# Replacements in an antibody Fv against a YCII-like protein

The target is a YCII-like protein from Pseudomonadota.

Target sequence: MYVVSLSYIVPLEEVEPHVPAHMAWLEQSYEAGIFLASGRKVPRTGGVILAQGERAALERCLREDPFAVHNLAAYEITEFVASKTVPGLDALKE

Starting Fv, with heavy (H:) and light (L:) chains each numbered sequentially: VH: EVQLVQSGAEVKKPGSSVKVSCKASGGSFSLDEISWVRQAPGQGLEWMGGILPGIGRTNYAQKFQGRVTITADESTSTAYMELSSLRSEDTAVYYCARVYPWFLIYYSWGQGTLVTVSS VL: NFMLTQPHSVSESPGKTVTISCTRSSGSVRDEGVYWYQQRPGSAPTTVIYRAGSRPSGVPDRFSGSIDSSSNSASLTISGLKTEDEADYYCQSSDDYTDDTVFGGGTKLTVL

A model of the two together, with the target as the first chain:
Amino acid sequence: MYVVSLSYIVPLEEVEPHVPAHMAWLEQSYEAGIFLASGRKVPRTGGVILAQGERAALERCLREDPFAVHNLAAYEITEFVASKTVPGLDALKE
Amino acid sequence: EVQLVQSGAEVKKPGSSVKVSCKASGGSFSLDEISWVRQAPGQGLEWMGGILPGIGRTNYAQKFQGRVTITADESTSTAYMELSSLRSEDTAVYYCARVYPWFLIYYSWGQGTLVTVSS
Amino acid sequence: NFMLTQPHSVSESPGKTVTISCTRSSGSVRDEGVYWYQQRPGSAPTTVIYRAGSRPSGVPDRFSGSIDSSSNSASLTISGLKTEDEADYYCQSSDDYTDDTVFGGGTKLTVL
């Protein structure tokens, strides 16, 4: 399991034109089963992604993000093993 | 090609309710926000509220809190806005719009639904 | 909890330049952003300017946007005015924490 912290490294004005492509990449990554959840940070300084699978596959997926391709964001990956979940989230233990 | 198609015009009596539908095609219905904005005749745009369809989280403008209910059905890619206790001043065109929730950008609008409230 | 103030109307001749202002009552236009929409009579709104003056695909380059942090305002500038630019223009901003959305009162542009 991975928590990915995406942080913008440029003003939001430079990020916004790339949003449509970024959303398409997000959808593809959900369909591929790599991403489990995602959302924006508060305040709007970036995003958070909950991901699964092989580390190398995740890293390749993140390099294809339009925000990464255009050097708009930095990514921090934290790997963890779920030791407890609520009912309905047992898939996180894998 | 993102499109939003709304249900047809309605004529309602005061005190009744209206439910307007908004069917989305294209894009990522579960990843976007669907927002509702109305426009009374000769007036400006007024935000009513929105929903994140993927998790069902709603946010309502204070003016409409308690009278508006916004829902979404992911299986049909359709959002709904229901406004209760209708008054003549609720006569307006009701728009749905798709919003990039990370950036709050309204990027696609439905065609609008005229709701007329008259006795 | 904030307001966006626009002039009620503006007018200018074809080929000239017009600027429409949008002032935010509290918070920061630079941090929260201001977006611009065009509404022609009988039509739904369309987006014409992202927060930094970026244009969606298909929007002519004669549409531009700017921000003035000292007055806490944004401006939409339309150069080379055409009769087809005659429309209502709305600014919009939001609260980063609540996602509450506010539209300005709208500005009617007349091209005479």

All structures here are predicted, and every binding outcome is computed from them rather than measured.

## Tryptophan in place of H:Leu31

The predicted outcome of tryptophan in place of H:Leu31 is essentially no change in target engagement. Leucine rests against Leu26, Glu27 and Tyr30 on a target helix, whereas tryptophan keeps only the last two. New contacts elsewhere, including a salt bridge from L:Asp99 to target Arg44, may offset that loss. The starting Fv remains the working design.

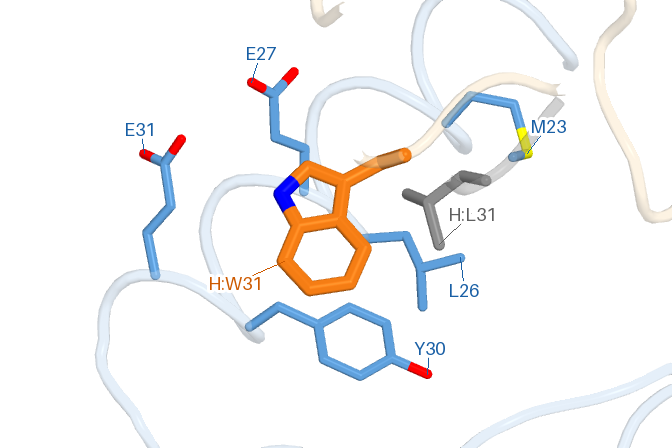
Tryptophan (orange) in place of H:Leu31 (gray), with target Leu26, Glu27, Tyr30 and their neighbors in blue. The close-ups each come from a single predicted structure, whose polar contacts are dashed; the text follows the consensus of the predictions, so the two can differ.

## Lysine in place of L:Arg51

Built from the working design, the variant with lysine in place of L:Arg51 is the weaker predicted binder. Arginine lies against target Leu12 and forms a salt bridge with Glu16. The lysine variant cannot be placed reliably, suggesting that positive charge alone does not substitute for the broad guanidinium group. Arginine stays.

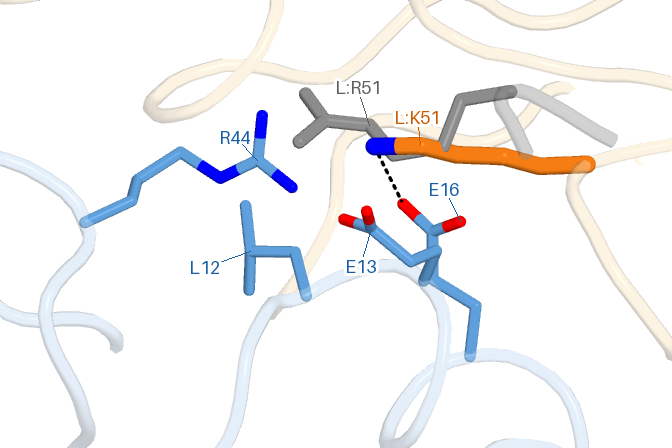
Lysine in place of L:Arg51, with target Leu12, Glu13, Glu16 and Arg44.

## Lysine in place of L:Tyr35

In models of the complex, the variant with lysine in place of L:Tyr35 binds less favorably than the working design. Tyrosine both packs against and hydrogen-bonds to target Glu16. Lysine could in principle pair with that acid, but no dependable binding geometry emerges, and the replacement is dropped.

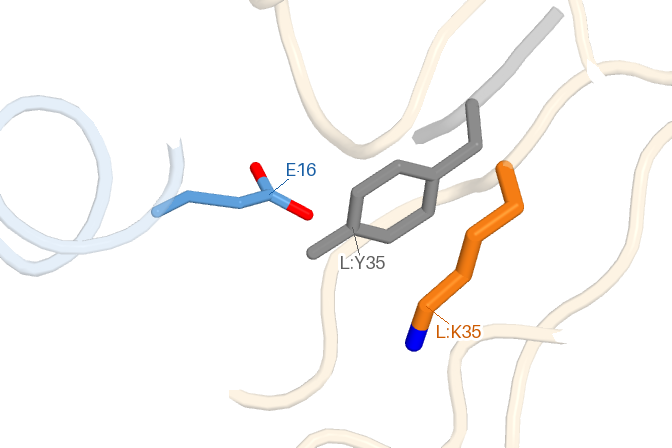
Lysine in place of L:Tyr35, with target Glu16.

## Lysine in place of H:Ser28

With lysine in place of H:Ser28, computed binding is essentially unaltered. Serine only grazes target Glu27, while lysine lies along it and reaches Glu31 for a salt bridge. The cost of desolvating and ordering a flexible side chain may cancel that gain. Serine is retained.

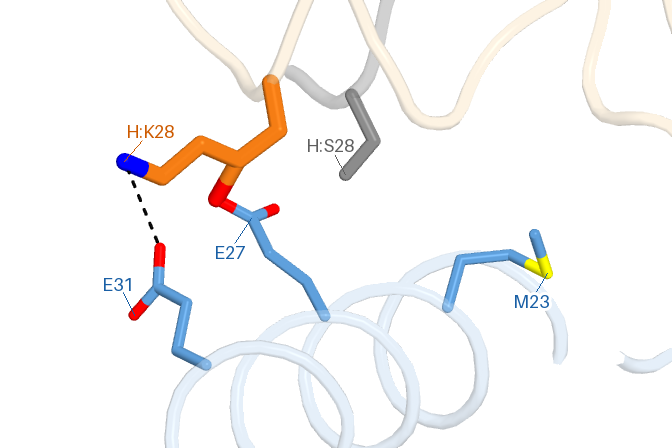
Lysine in place of H:Ser28, with target Met23, Glu27 and Glu31.

## Valine in place of H:Pro53

With valine in place of H:Pro53, the Fv is predicted to hold the target far more tightly. Neither residue makes a lasting target contact from this CDR-H2 position, so contacts do not explain the gain. Removing proline's backbone constraint may let the surrounding loops settle differently. This variant becomes the working design.

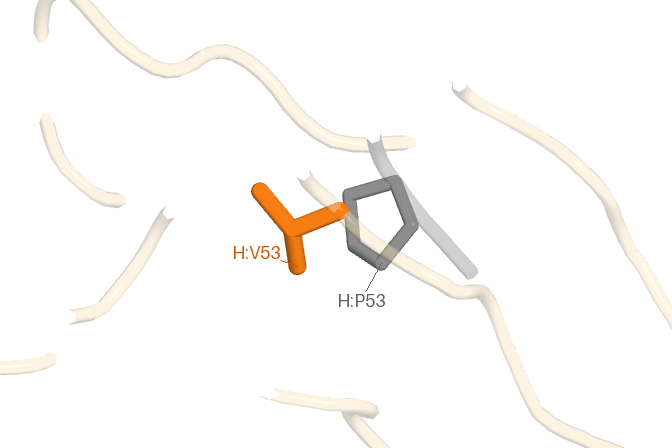
Valine in place of H:Pro53, with no target residue near enough to show.

## Phenylalanine in place of L:Tyr35

Once phenylalanine stands in place of L:Tyr35, the modelled interaction is about as strong as before. The hydrogen bond to target Glu16 disappears with the hydroxyl, while L:Arg51 gains contact with target Arg44. The hydroxyl therefore seems dispensable here, although the working design keeps tyrosine.

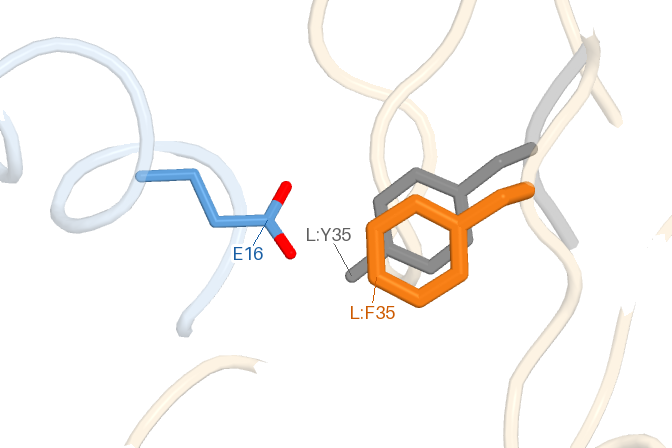
Phenylalanine in place of L:Tyr35, with target Glu16.

## Tyrosine in place of L:Glu32 and isoleucine in place of L:Asp100

The predicted outcome of tyrosine in place of L:Glu32 and isoleucine in place of L:Asp100 is improved engagement. Neither acid contacts the target consistently, nor does the isoleucine, and the tyrosine just brushes target Arg44. A backbone hydrogen bond to Arg44 shifts from H:Trp102 to H:Phe103, and L:Arg51 gains contact with target Glu13. The benefit may be indirect and cannot be assigned to either replacement. Both enter the working design.

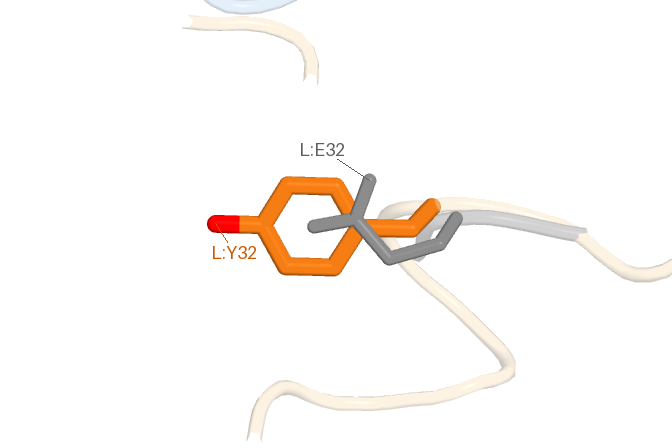
Tyrosine in place of L:Glu32, with no target residue near enough to show.

## Arginine in place of H:Gly27 and aspartate in place of H:Pro101

In models of the complex, the variant with arginine in place of H:Gly27 and aspartate in place of H:Pro101 binds far less favorably. Glycine skims target Glu27, and the proline backbone hydrogen-bonds to target Arg40. The new charges look complementary to those residues, yet the variant has no reliable bound arrangement. Either replacement could disturb a loop shape that depends on glycine or proline, and neither is kept.

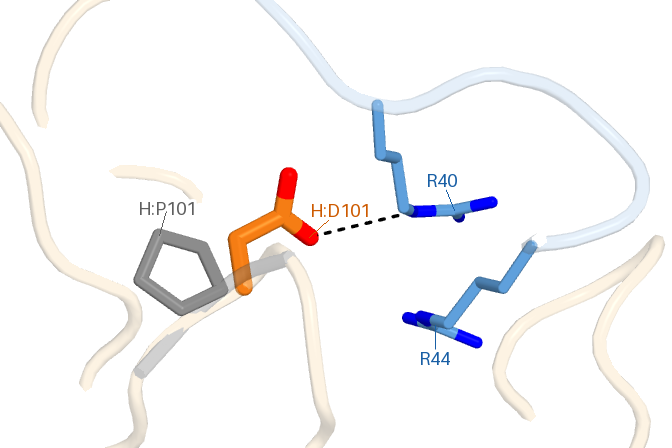
Aspartate in place of H:Pro101, with target Arg40 and Arg44.

## Tryptophan in place of H:Leu31, revisited

With tryptophan in place of H:Leu31 in the current working design, computed binding is much weaker. Leucine now touches target Met23 as well as Leu26, Glu27 and Tyr30. Tryptophan loses Met23 and Leu26, and L:Arg51 loses target Glu13. Since this replacement is neutral in the starting Fv, the interface may now leave less room for a bulky ring. Leucine stays.

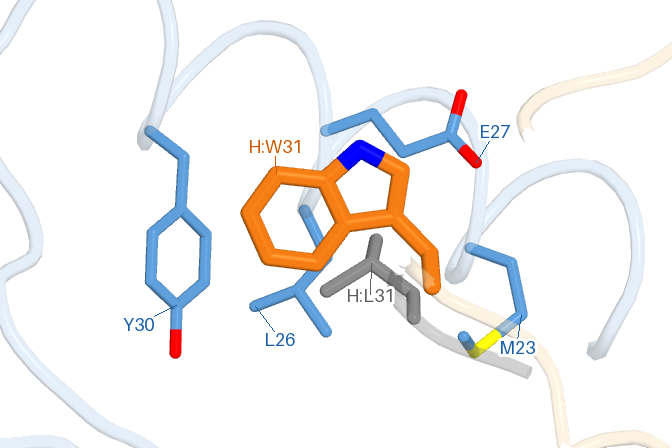
Tryptophan in place of H:Leu31, with target Met23, Leu26, Glu27 and Tyr30.

## Histidine in place of H:Tyr100

With histidine in place of H:Tyr100, the Fv is expected to hold the target far more loosely. Tyrosine, in CDR-H3, covers a nonpolar helical patch of target Val19, Pro20 and Met23. The histidine variant's placement is uncertain, plausibly because a smaller, more polar ring suits this patch poorly. Tyrosine is retained.

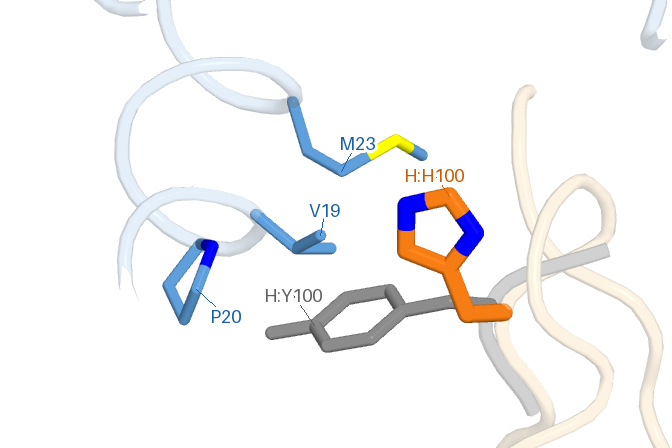
Histidine in place of H:Tyr100, with target Val19, Pro20 and Met23.

## Phenylalanine in place of H:Leu104

Once phenylalanine stands in place of H:Leu104, the predicted interaction is greatly strengthened. Both side chains sit against target Arg40 and Arg44, so the partners are unchanged. An aromatic face can stack with arginine and make cation–π interactions unavailable to leucine, which may explain the gain. The working design takes this CDR-H3 replacement.

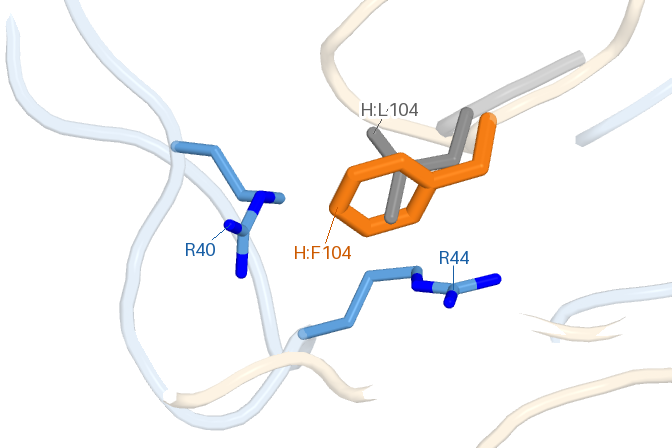
Phenylalanine in place of H:Leu104, with target Arg40 and Arg44.

## Alanine in place of L:Pro56

The computed outcome of alanine in place of L:Pro56 is no appreciable change in engagement. Neither residue has a persistent target contact from this CDR-L2 position, which fits the result. Proline stays.

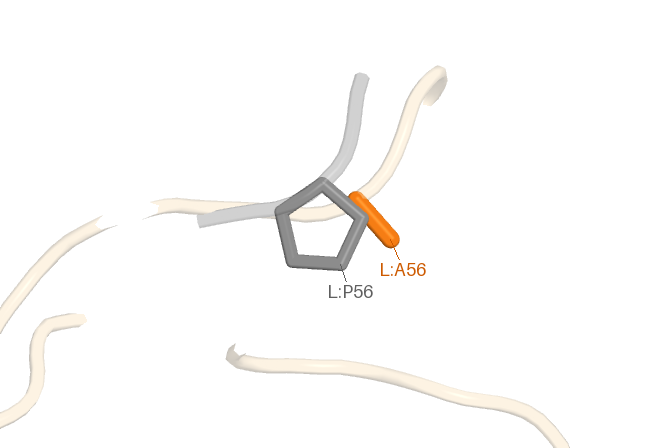
Alanine in place of L:Pro56, with no target residue near enough to show.

## Lysine in place of H:Ser28 and phenylalanine in place of L:Tyr50

The variant with lysine in place of H:Ser28 and phenylalanine in place of L:Tyr50 is a weaker predicted binder than the working design. Lysine trades the hydrogen bond that serine now makes to target Glu27 for a salt bridge. The framework tyrosine lies against target Glu16 and Pro17, whereas phenylalanine scarcely reaches Glu16. Lysine's earlier neutrality points toward phenylalanine as the cause, but that result comes from a different background. Both are dropped.

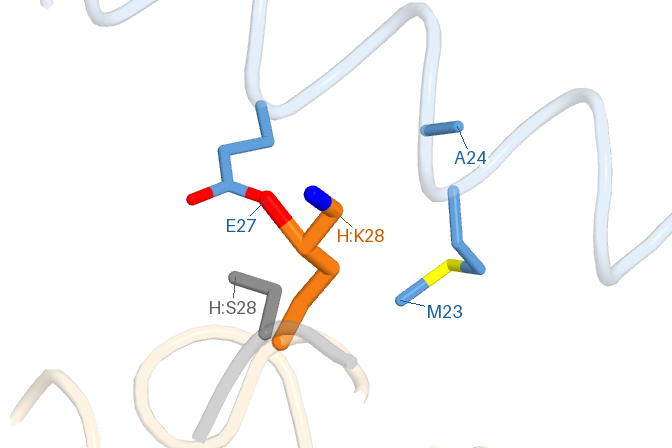
Lysine in place of H:Ser28, with target Met23, Ala24 and Glu27.

## Aspartate in place of L:Tyr35

In models of the complex, the variant with aspartate in place of L:Tyr35 binds less favorably. Tyrosine now hydrogen-bonds to target Glu16 and Arg44. Aspartate loses both bonds and sets a negative charge beside Glu16, which also loses contact with H:Phe103. Taken with the lysine and phenylalanine variants, this suggests a preference for an uncharged aromatic ring. Tyrosine stays.

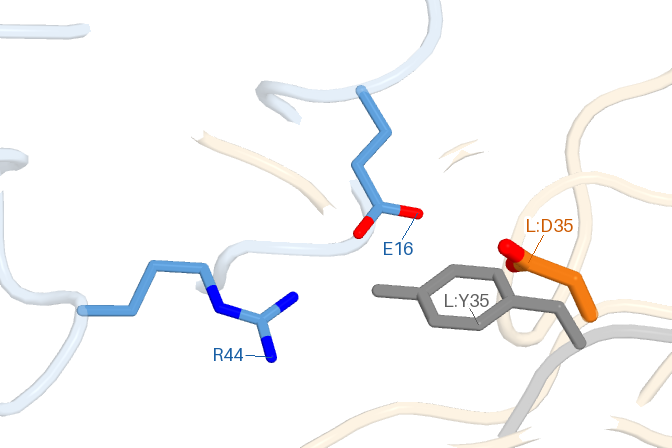
Aspartate in place of L:Tyr35, with target Glu16 and Arg44.

## Threonine in place of L:Tyr97

With threonine in place of L:Tyr97, computed binding is weaker. The CDR-L3 tyrosine spans Val42 and Pro43 in a target loop, while the shorter threonine only grazes Val42. The lost packing apparently outweighs a regained backbone hydrogen bond from H:Pro101 to target Arg40. The replacement is not kept.

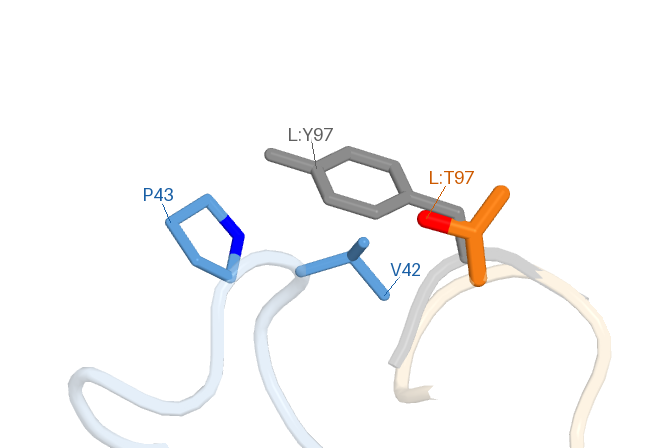
Threonine in place of L:Tyr97, with target Val42 and Pro43.

## The final design and what the predictions favor

The best design carries H:Val53, H:Phe104, L:Tyr32 and L:Ile100, and is predicted to bind far better than the starting Fv.

Final sequence: VH: EVQLVQSGAEVKKPGSSVKVSCKASGGSFSLDEISWVRQAPGQGLEWMGGILVGIGRTNYAQKFQGRVTITADESTSTAYMELSSLRSEDTAVYYCARVYPWFFIYYSWGQGTLVTVSS VL: NFMLTQPHSVSESPGKTVTISCTRSSGSVRDYGVYWYQQRPGSAPTTVIYRAGSRPSGVPDRFSGSIDSSSNSASLTISGLKTEDEADYYCQSSDDYTDITVFGGGTKLTVL

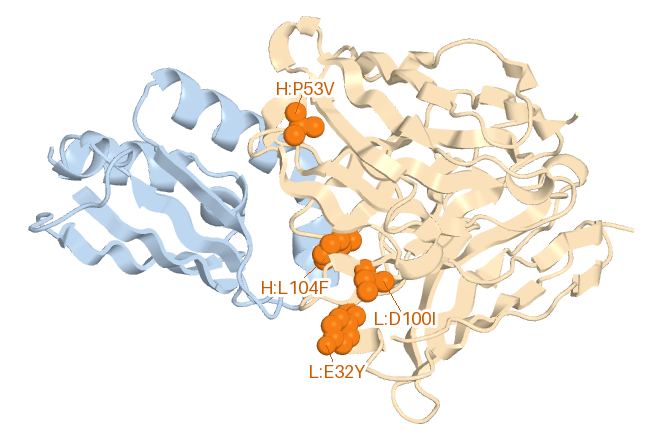
The final complex, with the target pale blue, the Fv pale orange and the replaced side chains as orange spheres.

The predictions favor an aromatic CDR-H3, with H:Tyr100 on target Val19, Pro20 and Met23, and H:Phe104 against target Arg40 and Arg44. H:Trp102 and H:Phe103 also sit in the interface, though neither is varied. Around this core, the models prefer leucine at H:31, an uncharged aromatic at L:35, a broad ring at L:97 and possibly tyrosine at L:50. Charge pairing comes from L:Arg51 with target Glu16, and from the untested L:Asp96 and L:Asp99 with target Arg44 and Arg40, respectively. H:Val53 and the pair L:Tyr32 and L:Ile100 are favored despite little direct contact.

The predictions disfavor shrinking the contacting tyrosines, putting tryptophan at H:31 in the improved interface, and exchanging L:Arg51 for lysine. They also give no support to adding a charge merely because an opposite one lies nearby on the target.